User: Which surface of the bacterial methylated-DNA--[protein]-cysteine S-methyltransferase does this minibinder cover?

Target: MAEIQARLLQIAHTIEANADETLSLEQLAKQAAVSPYYLQRKFREMFGISPREYQNAIRIQRMKQLLRQGDTVSGAIYAVGFGSGSRVYEQVNQKIGMTPSDYRSGGQDMHIAFAVRETVFGLLIMAATERGVCFVHFGESIASLIQALHTEFPNALLDPTPDAVSAELDLWIEALELYLASRGPRPDLPLHLRGTAFQVSVWKFLMSIKEGQTMSYKQVAEGIGSPKSYRAVANACGANHIAVLIPCHRVLRGDGQRGGYRWGEERKVRLLEKENPRKIT

Starting binder: MKEDEFSEEFRREILKEFVEILEILEERGASPEEVIEIRQLYARFLGDDSDEARELLDRFRELLRRNRQ

Predicted structure:
């Protein structure tokens, strides 16, 4: 057997033995002493599928067998590793009362840079991953803002120190601060959305509501093609962790009242007044 | 580079597995929540278009309709 074929067989064995764990192409390539690109190409030549496809096929096959044995759907999904790093996994853990006790590789793969800035609306924290802004909160103290960030990303590496993401972050939070003070245009920042498919559909739709305009929860539900889902829309708005840039402050109750706002009704009123000074009450 | 994109061959293979999973759910009278969990999982493997995928999604919808009773 050629030496590369023996290495590929060992990689396949590693995937089979650890299918329920996160296995990166880089980790597998290091084990085989080849580049990630070379591993993927050669693995596909030998097995007809990629390492990632192979792992997913094994997980699905095992899940099917667990379901045939009578295991719960939630238990089977968890057991085969589909919940690791996925929304389904997170929802299953919450539903069955599991704490993510250490989920040892959980948020440790995520680097989050953050900065805090005083704005005319109070203290603001902005946090970002390499994909974009993932967290913008108003708050009363630096300590409470950092605690809110920790609560949302309990296993992430939170980094207040400069790096490439931190350098851009300083520019991004400054642009947002100037916008809030009406001293600059609304910044067009990359966002890293984390939520269920429904939540993401709501948040993307909210970004289409123009400055100075408002909608009811029912109108938002209609706009996303789910007209009966107005309570779920309200819940999605309340689950928004990216203040201002995802403009949930522009969504009101159907009776014309402003409704709640995660960061305080007074801030919601002031944001709406900033965006449309002639909009009364 | 498109290393993370699933091939059409893989998606067809996975579709066959999810047909069997749907049949298991039907036989045991799975709850609507369980059917939704499996449908959401299957959605992670979908491509842009497929008649077979549409048929499977229609079967999930029909199962949810029956299981609400």

Reply: It covers a mostly helical patch, with a hydrophobic middle formed by the target's Ile60, Met63, Leu67, Val73 and Phe82. The target's Arg52 and Glu53 meet the binder's opening loop, while its Lys64 and Arg68 face the binder's first helix. All structures and binding changes here are predictions, not measurements.

User: The binder's Glu17 touches target Ile60 and forms a salt bridge with Lys64. Its Glu34 touches target Val73, and its Arg44 grazes target Phe82 and Ser86. Should I worry about Glu17Asp, Glu34Ala and Arg44Asn together?

Reply: Yes, binding is predicted to worsen sharply. In a shifted pose, Asp17 keeps the salt bridge but loses Ile60, Ala34 still reaches Val73, and Asn44 has no steady partner. The shorter aspartate may cover less surface, but no one replacement can be blamed.

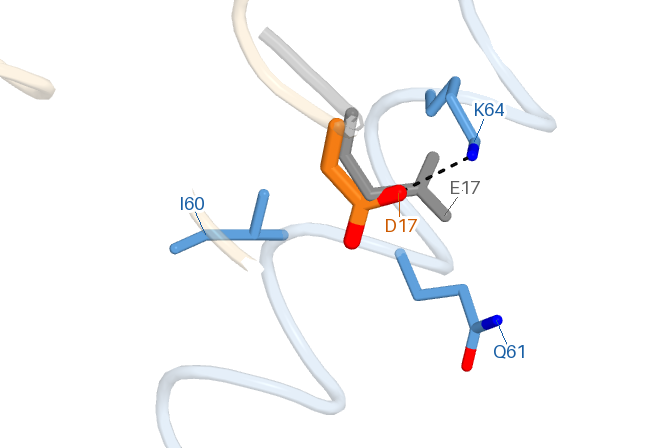
Glu17Asp near target Ile60, Gln61 and Lys64, with the old side chain gray, the new one orange and target residues blue. These views use one predicted model apiece and draw its polar contacts as dashes; only those that persist from model to model count as bonds in the text.

User: Is Glu34Thr alone worth it, at that contact with target Val73?

Reply: Probably not; predicted binding falls steeply. The candidate has no reliable pose. Glutamate's charge or its preference for helices may matter here.

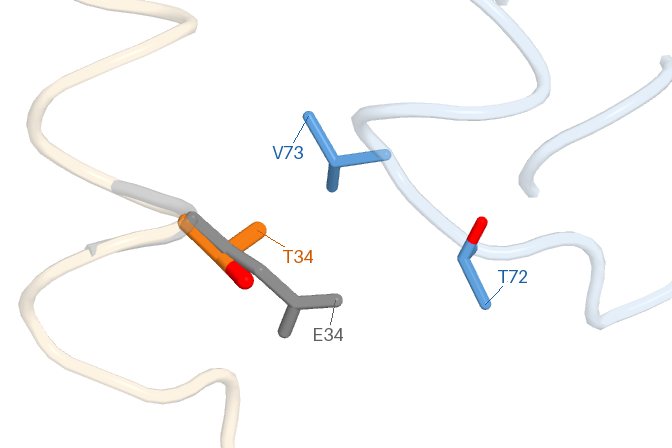
Glu34Thr beside target Thr72 and Val73.

User: The binder's Glu62, in the third helix, has no steady target contact. Is binding impaired by Glu62Asp?

Reply: No, predicted binding is about the same. Asp62 also stays off the target and keeps the charge, which may explain the tolerance, although the pose shifts. The starting binder remains the best design so far.

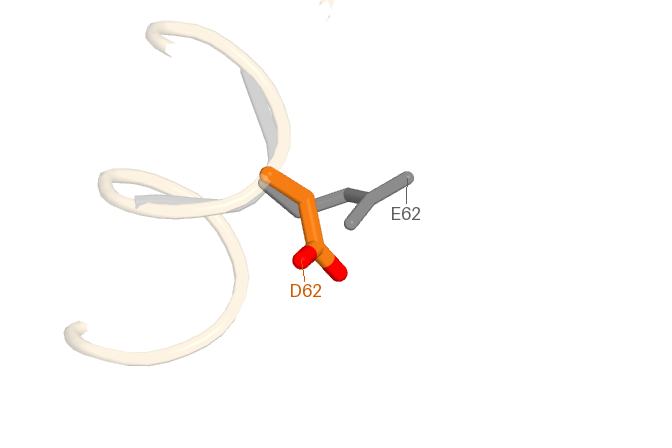
Glu62Asp, with no target residue close enough to draw.

User: The binder's Ser7 hydrogen-bonds to target Glu53, partly through the backbone. Could Ser7Glu wreck binding?

Reply: Yes, a large loss is predicted, and the binder's placement becomes uncertain. Glutamate cannot donate a hydrogen bond as serine's hydroxyl does, and it probably repels Glu53.

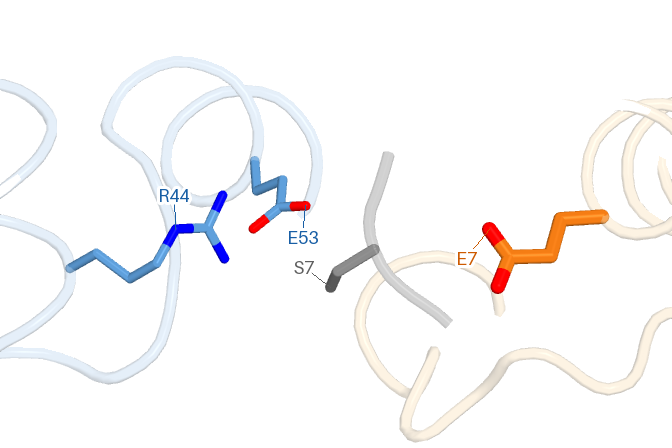
Ser7Glu with target Arg44 and Glu53.

User: The binder's Phe10 rests against target Glu53, Asn56 and Ala57. Its Glu20 forms salt bridges with target Lys64 and Arg68, and its Ile24 touches target Leu67 and Arg68. Are Phe10Tyr, Glu20Lys and Ile24Val worth combining?

Reply: Probably not; binding is expected to drop heavily, with no dependable pose. Lys20 would face positive target residues, a plausible cause, but the other replacements could contribute.

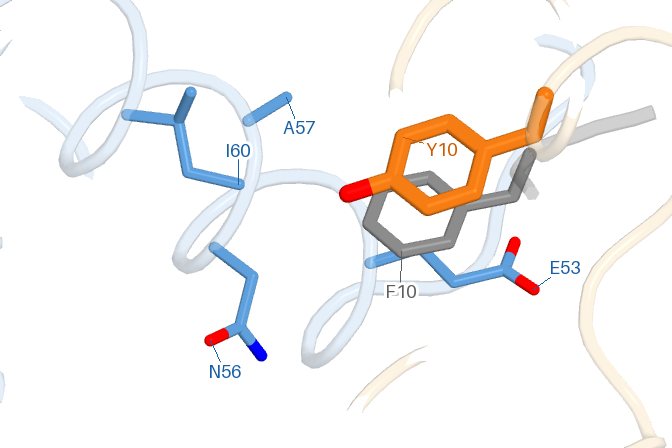
Phe10Tyr among target Glu53, Asn56, Ala57 and Ile60.

User: The binder's Glu5 only brushes target Arg52 and Glu53. Does Glu5Lys impair binding?

Reply: Yes, severely in the prediction. Lys5 finds no steady partner, and as the pose moves, binder Phe6 leaves target Arg52 and Glu53 while binder Ser7 loses its backbone hydrogen bond. Reversing the charge near Arg52 may unsettle the loop.

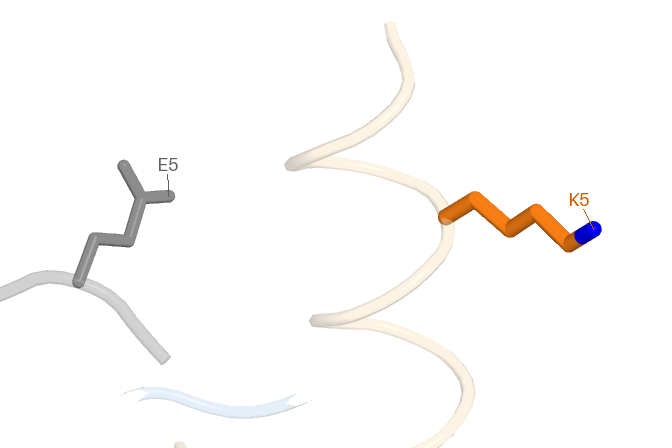
Glu5Lys, with no target residue near enough to show.

User: The binder's Gln40, in the second helix, makes no lasting target contact. Is Gln40Ser a risk?

Reply: Yes, predicted binding is far weaker, and no convincing pose emerges. The contacts don't explain this, though serine may destabilize the helix.

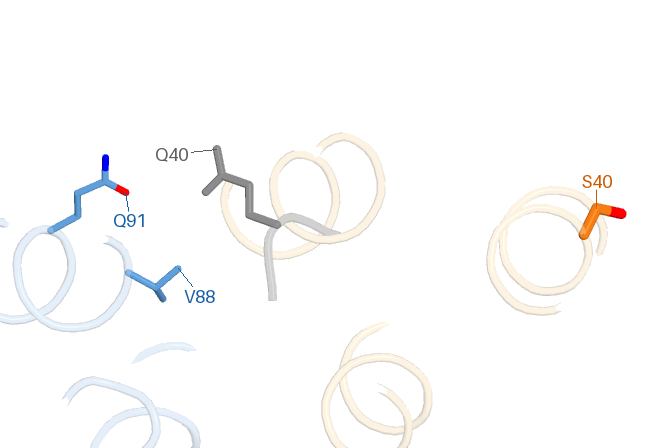
Gln40Ser with target Val88 and Gln91.

User: I'm thinking about Phe10His alone, where the binder's ring meets target Glu53, Asn56 and Ala57. Worth it?

Reply: Probably not; a large fall in binding is predicted. The binder shifts, and His10 touches target Ile49 and Glu53 but loses Asn56 and Ala57. This spot seems to suit phenylalanine's nonpolar ring better than a smaller, polar one.

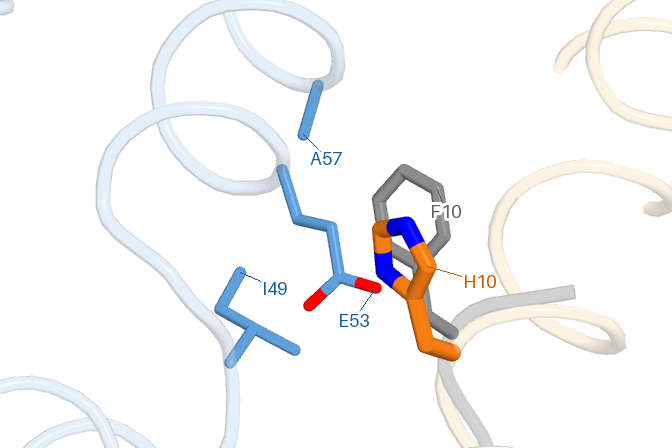
Phe10His near target Ile49, Glu53 and Ala57.

User: Is binding impaired by Glu34Trp, at the binder's contact with target Val73?

Reply: Yes, the predicted loss is large, and the pose is unresolved. Since both a small and a bulky replacement fare poorly, size alone seems less likely to be the cause than losing glutamate's charge or helix preference.

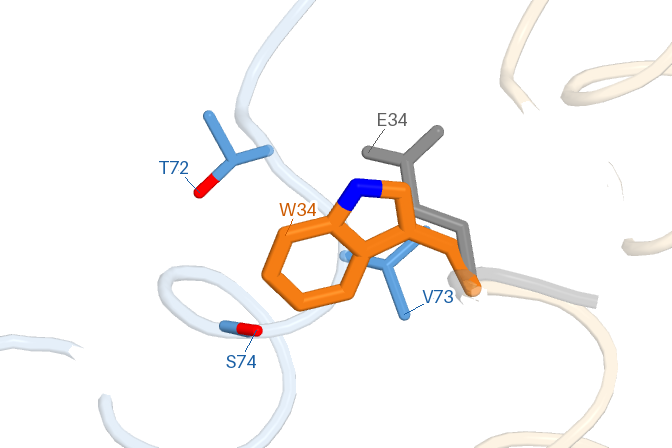
Glu34Trp beside target Thr72, Val73 and Ser74.

User: The binder's Arg28 hydrogen-bonds to the backbone of target Leu67 and Asp71. Should I fear Arg28Tyr combined with Phe10His and Glu20Tyr, at the contacts around target Ala57 and Lys64?

Reply: Yes, binding is predicted to be much worse, with no trustworthy placement. Phe10His is already costly alone. The tyrosines give up Glu20's salt bridges and probably Arg28's hydrogen bonds, but their separate effects are unknown.

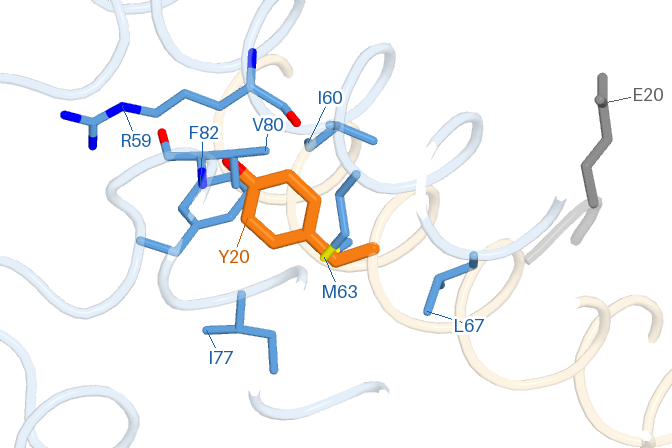
Glu20Tyr, with target residues including Ile60, Met63 and Leu67.

User: The binder's Leu41 nestles against target Met63 and Phe82. Is Leu41Phe worthwhile alongside Phe10Val and Glu34Pro, at the contacts around target Ala57 and Val73?

Reply: Probably not; predicted binding drops sharply and the candidate lacks a clear pose. Valine removes a ring, proline may distort the helix, and phenylalanine may crowd the interface. Any of these could be responsible.

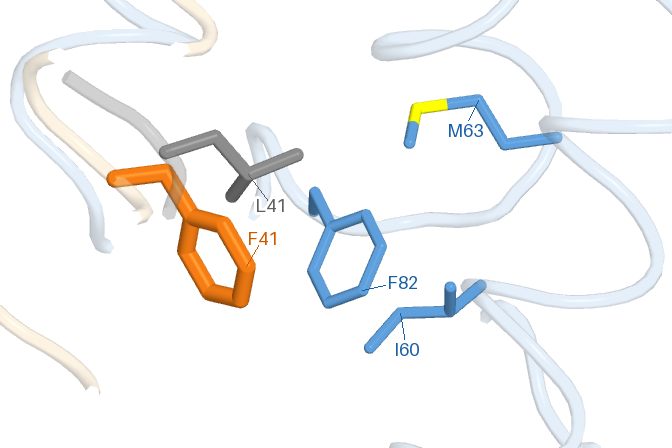
Leu41Phe near target Ile60, Met63 and Phe82.

User: The binder's Leu64, in the third helix, has no steady contact with the target. Does Leu64Ile impair binding?

Reply: Not at all; predicted binding improves, making this the best design so far, so Leu64Ile carries forward. Ile64 also stays off the target, and the pose shifts. The contacts offer no explanation, but the binder's internal packing may change.

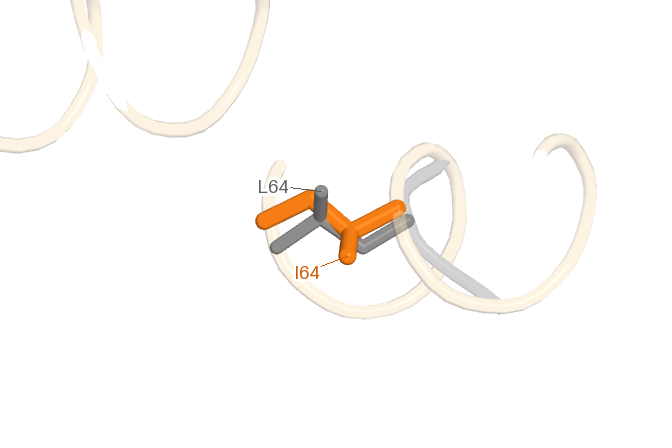
Leu64Ile, with no target residue within drawing range.

User: In that design, binder Phe6 touches target Glu53, binder Ser7 hydrogen-bonds to it, and binder Glu33 has no steady partner. Should I worry about Phe6Trp, Ser7Lys and Glu33Asn together?

Reply: Yes, binding is predicted to worsen. In a shifted pose, Trp6 moves to target Arg44 and Gly48, Lys7 has no lasting contact, and Asn33 hydrogen-bonds to the backbone of target Pro154 and Ala156. Binder Arg61 also gains a salt bridge with target Asp102. These additions may not compensate for losing the hold on Glu53, though the replacements can't be judged separately.

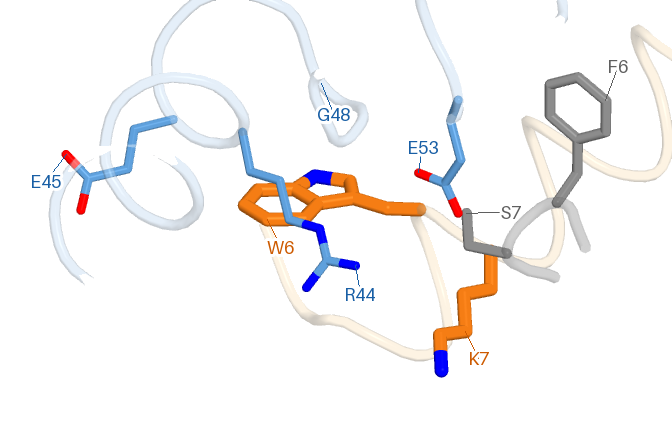
Phe6Trp and Ser7Lys with target Arg44, Glu45, Gly48 and Glu53.

User: The binder's Glu3 lightly touches target Arg52. Is Glu3Ala worth adding to the best design so far?

Reply: Probably not; predicted binding falls. Ala3 has no steady contact, the pose moves, and binder Ser7 loses its hydrogen bonds to target Glu53. As with binder Glu5, a negative charge near Arg52 may help position the loop.

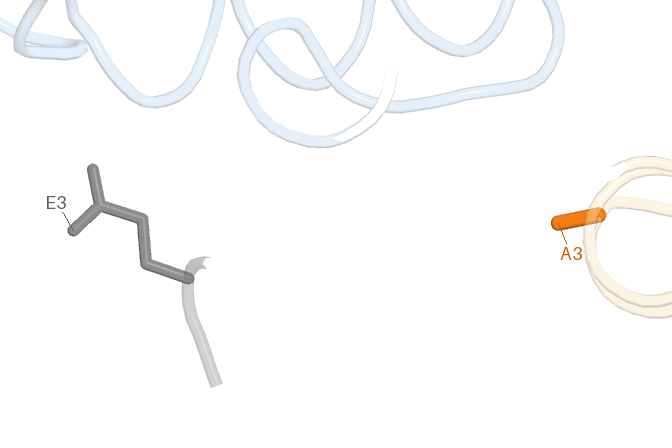
Glu3Ala, with no target residue close enough to appear.

User: Binder Phe6 lies against target Glu53, while binder Glu13 and Asp51 have no steady target contacts. Is binding impaired by Phe6Tyr, Glu13Leu and Asp51Pro together?

Reply: No, it is predicted to improve, and all three carry forward. With the pose shifted, Tyr6 touches both target Arg52 and Glu53, Leu13 skims target Ile49 and Ala57, and Pro51 stays off the target. Tyrosine's ring and hydroxyl may suit that charged edge, and leucine may add hydrophobic cover, but the gain belongs to the set.

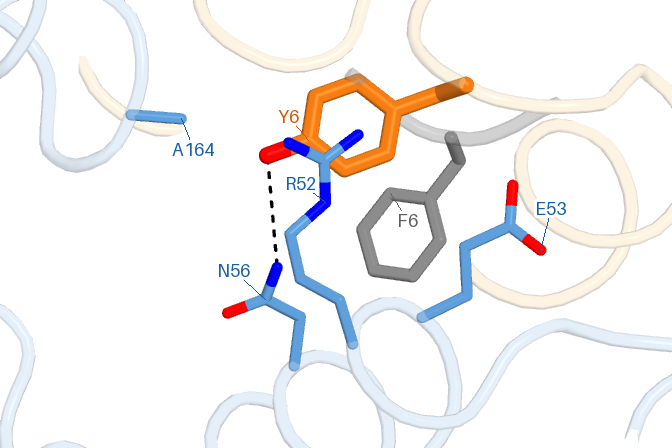
Phe6Tyr with target Arg52, Glu53, Asn56 and Ala164.

User: Which design comes out best overall?

Reply: The one carrying Phe6Tyr, Glu13Leu, Asp51Pro and Leu64Ile. Its predicted binding is far better than the starting binder's, and its modelled interface is confident.

Final binder: MKEDEYSEEFRRLILKEFVEILEILEERGASPEEVIEIRQLYARFLGDDSPEARELLDRFRELIRRNRQ

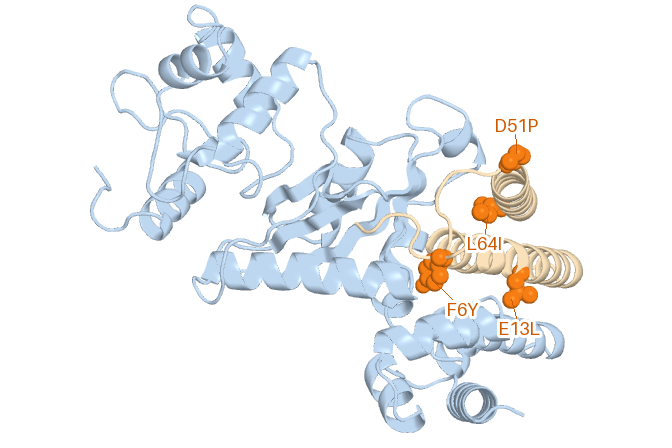
The whole final complex, with the target pale blue, the binder pale orange and side chains that differ from the start as orange spheres.

User: What does this target want from a binder?

Reply: The predictions favor a hydrophobic center with polar edges. The binder's Ile14, Phe18, Ile24, Ile38, Leu41 and Phe45 cover the target's Ile60, Met63, Leu67, Val73 and Phe82, though none is varied alone. Binder position 10 favors phenylalanine against target Asn56 and Ala57.

At target Arg52 and Glu53, the favored binder loop has acidic residues at 3 and 5, an aromatic ring at 6 and serine's hydroxyl at 7. The best design also keeps Glu17 and Glu20 facing target Lys64 and Arg68, Arg28 reaching the target backbone, and Glu34 and Glu37 by target Val73 and Ser74.

The predictions argue against removing the loop's negative charges, putting a charge at binder position 7, or replacing binder Phe10 or Glu34. Positions without steady contacts also need care, since Gln40Ser and Leu64Ile move predicted binding in opposite directions.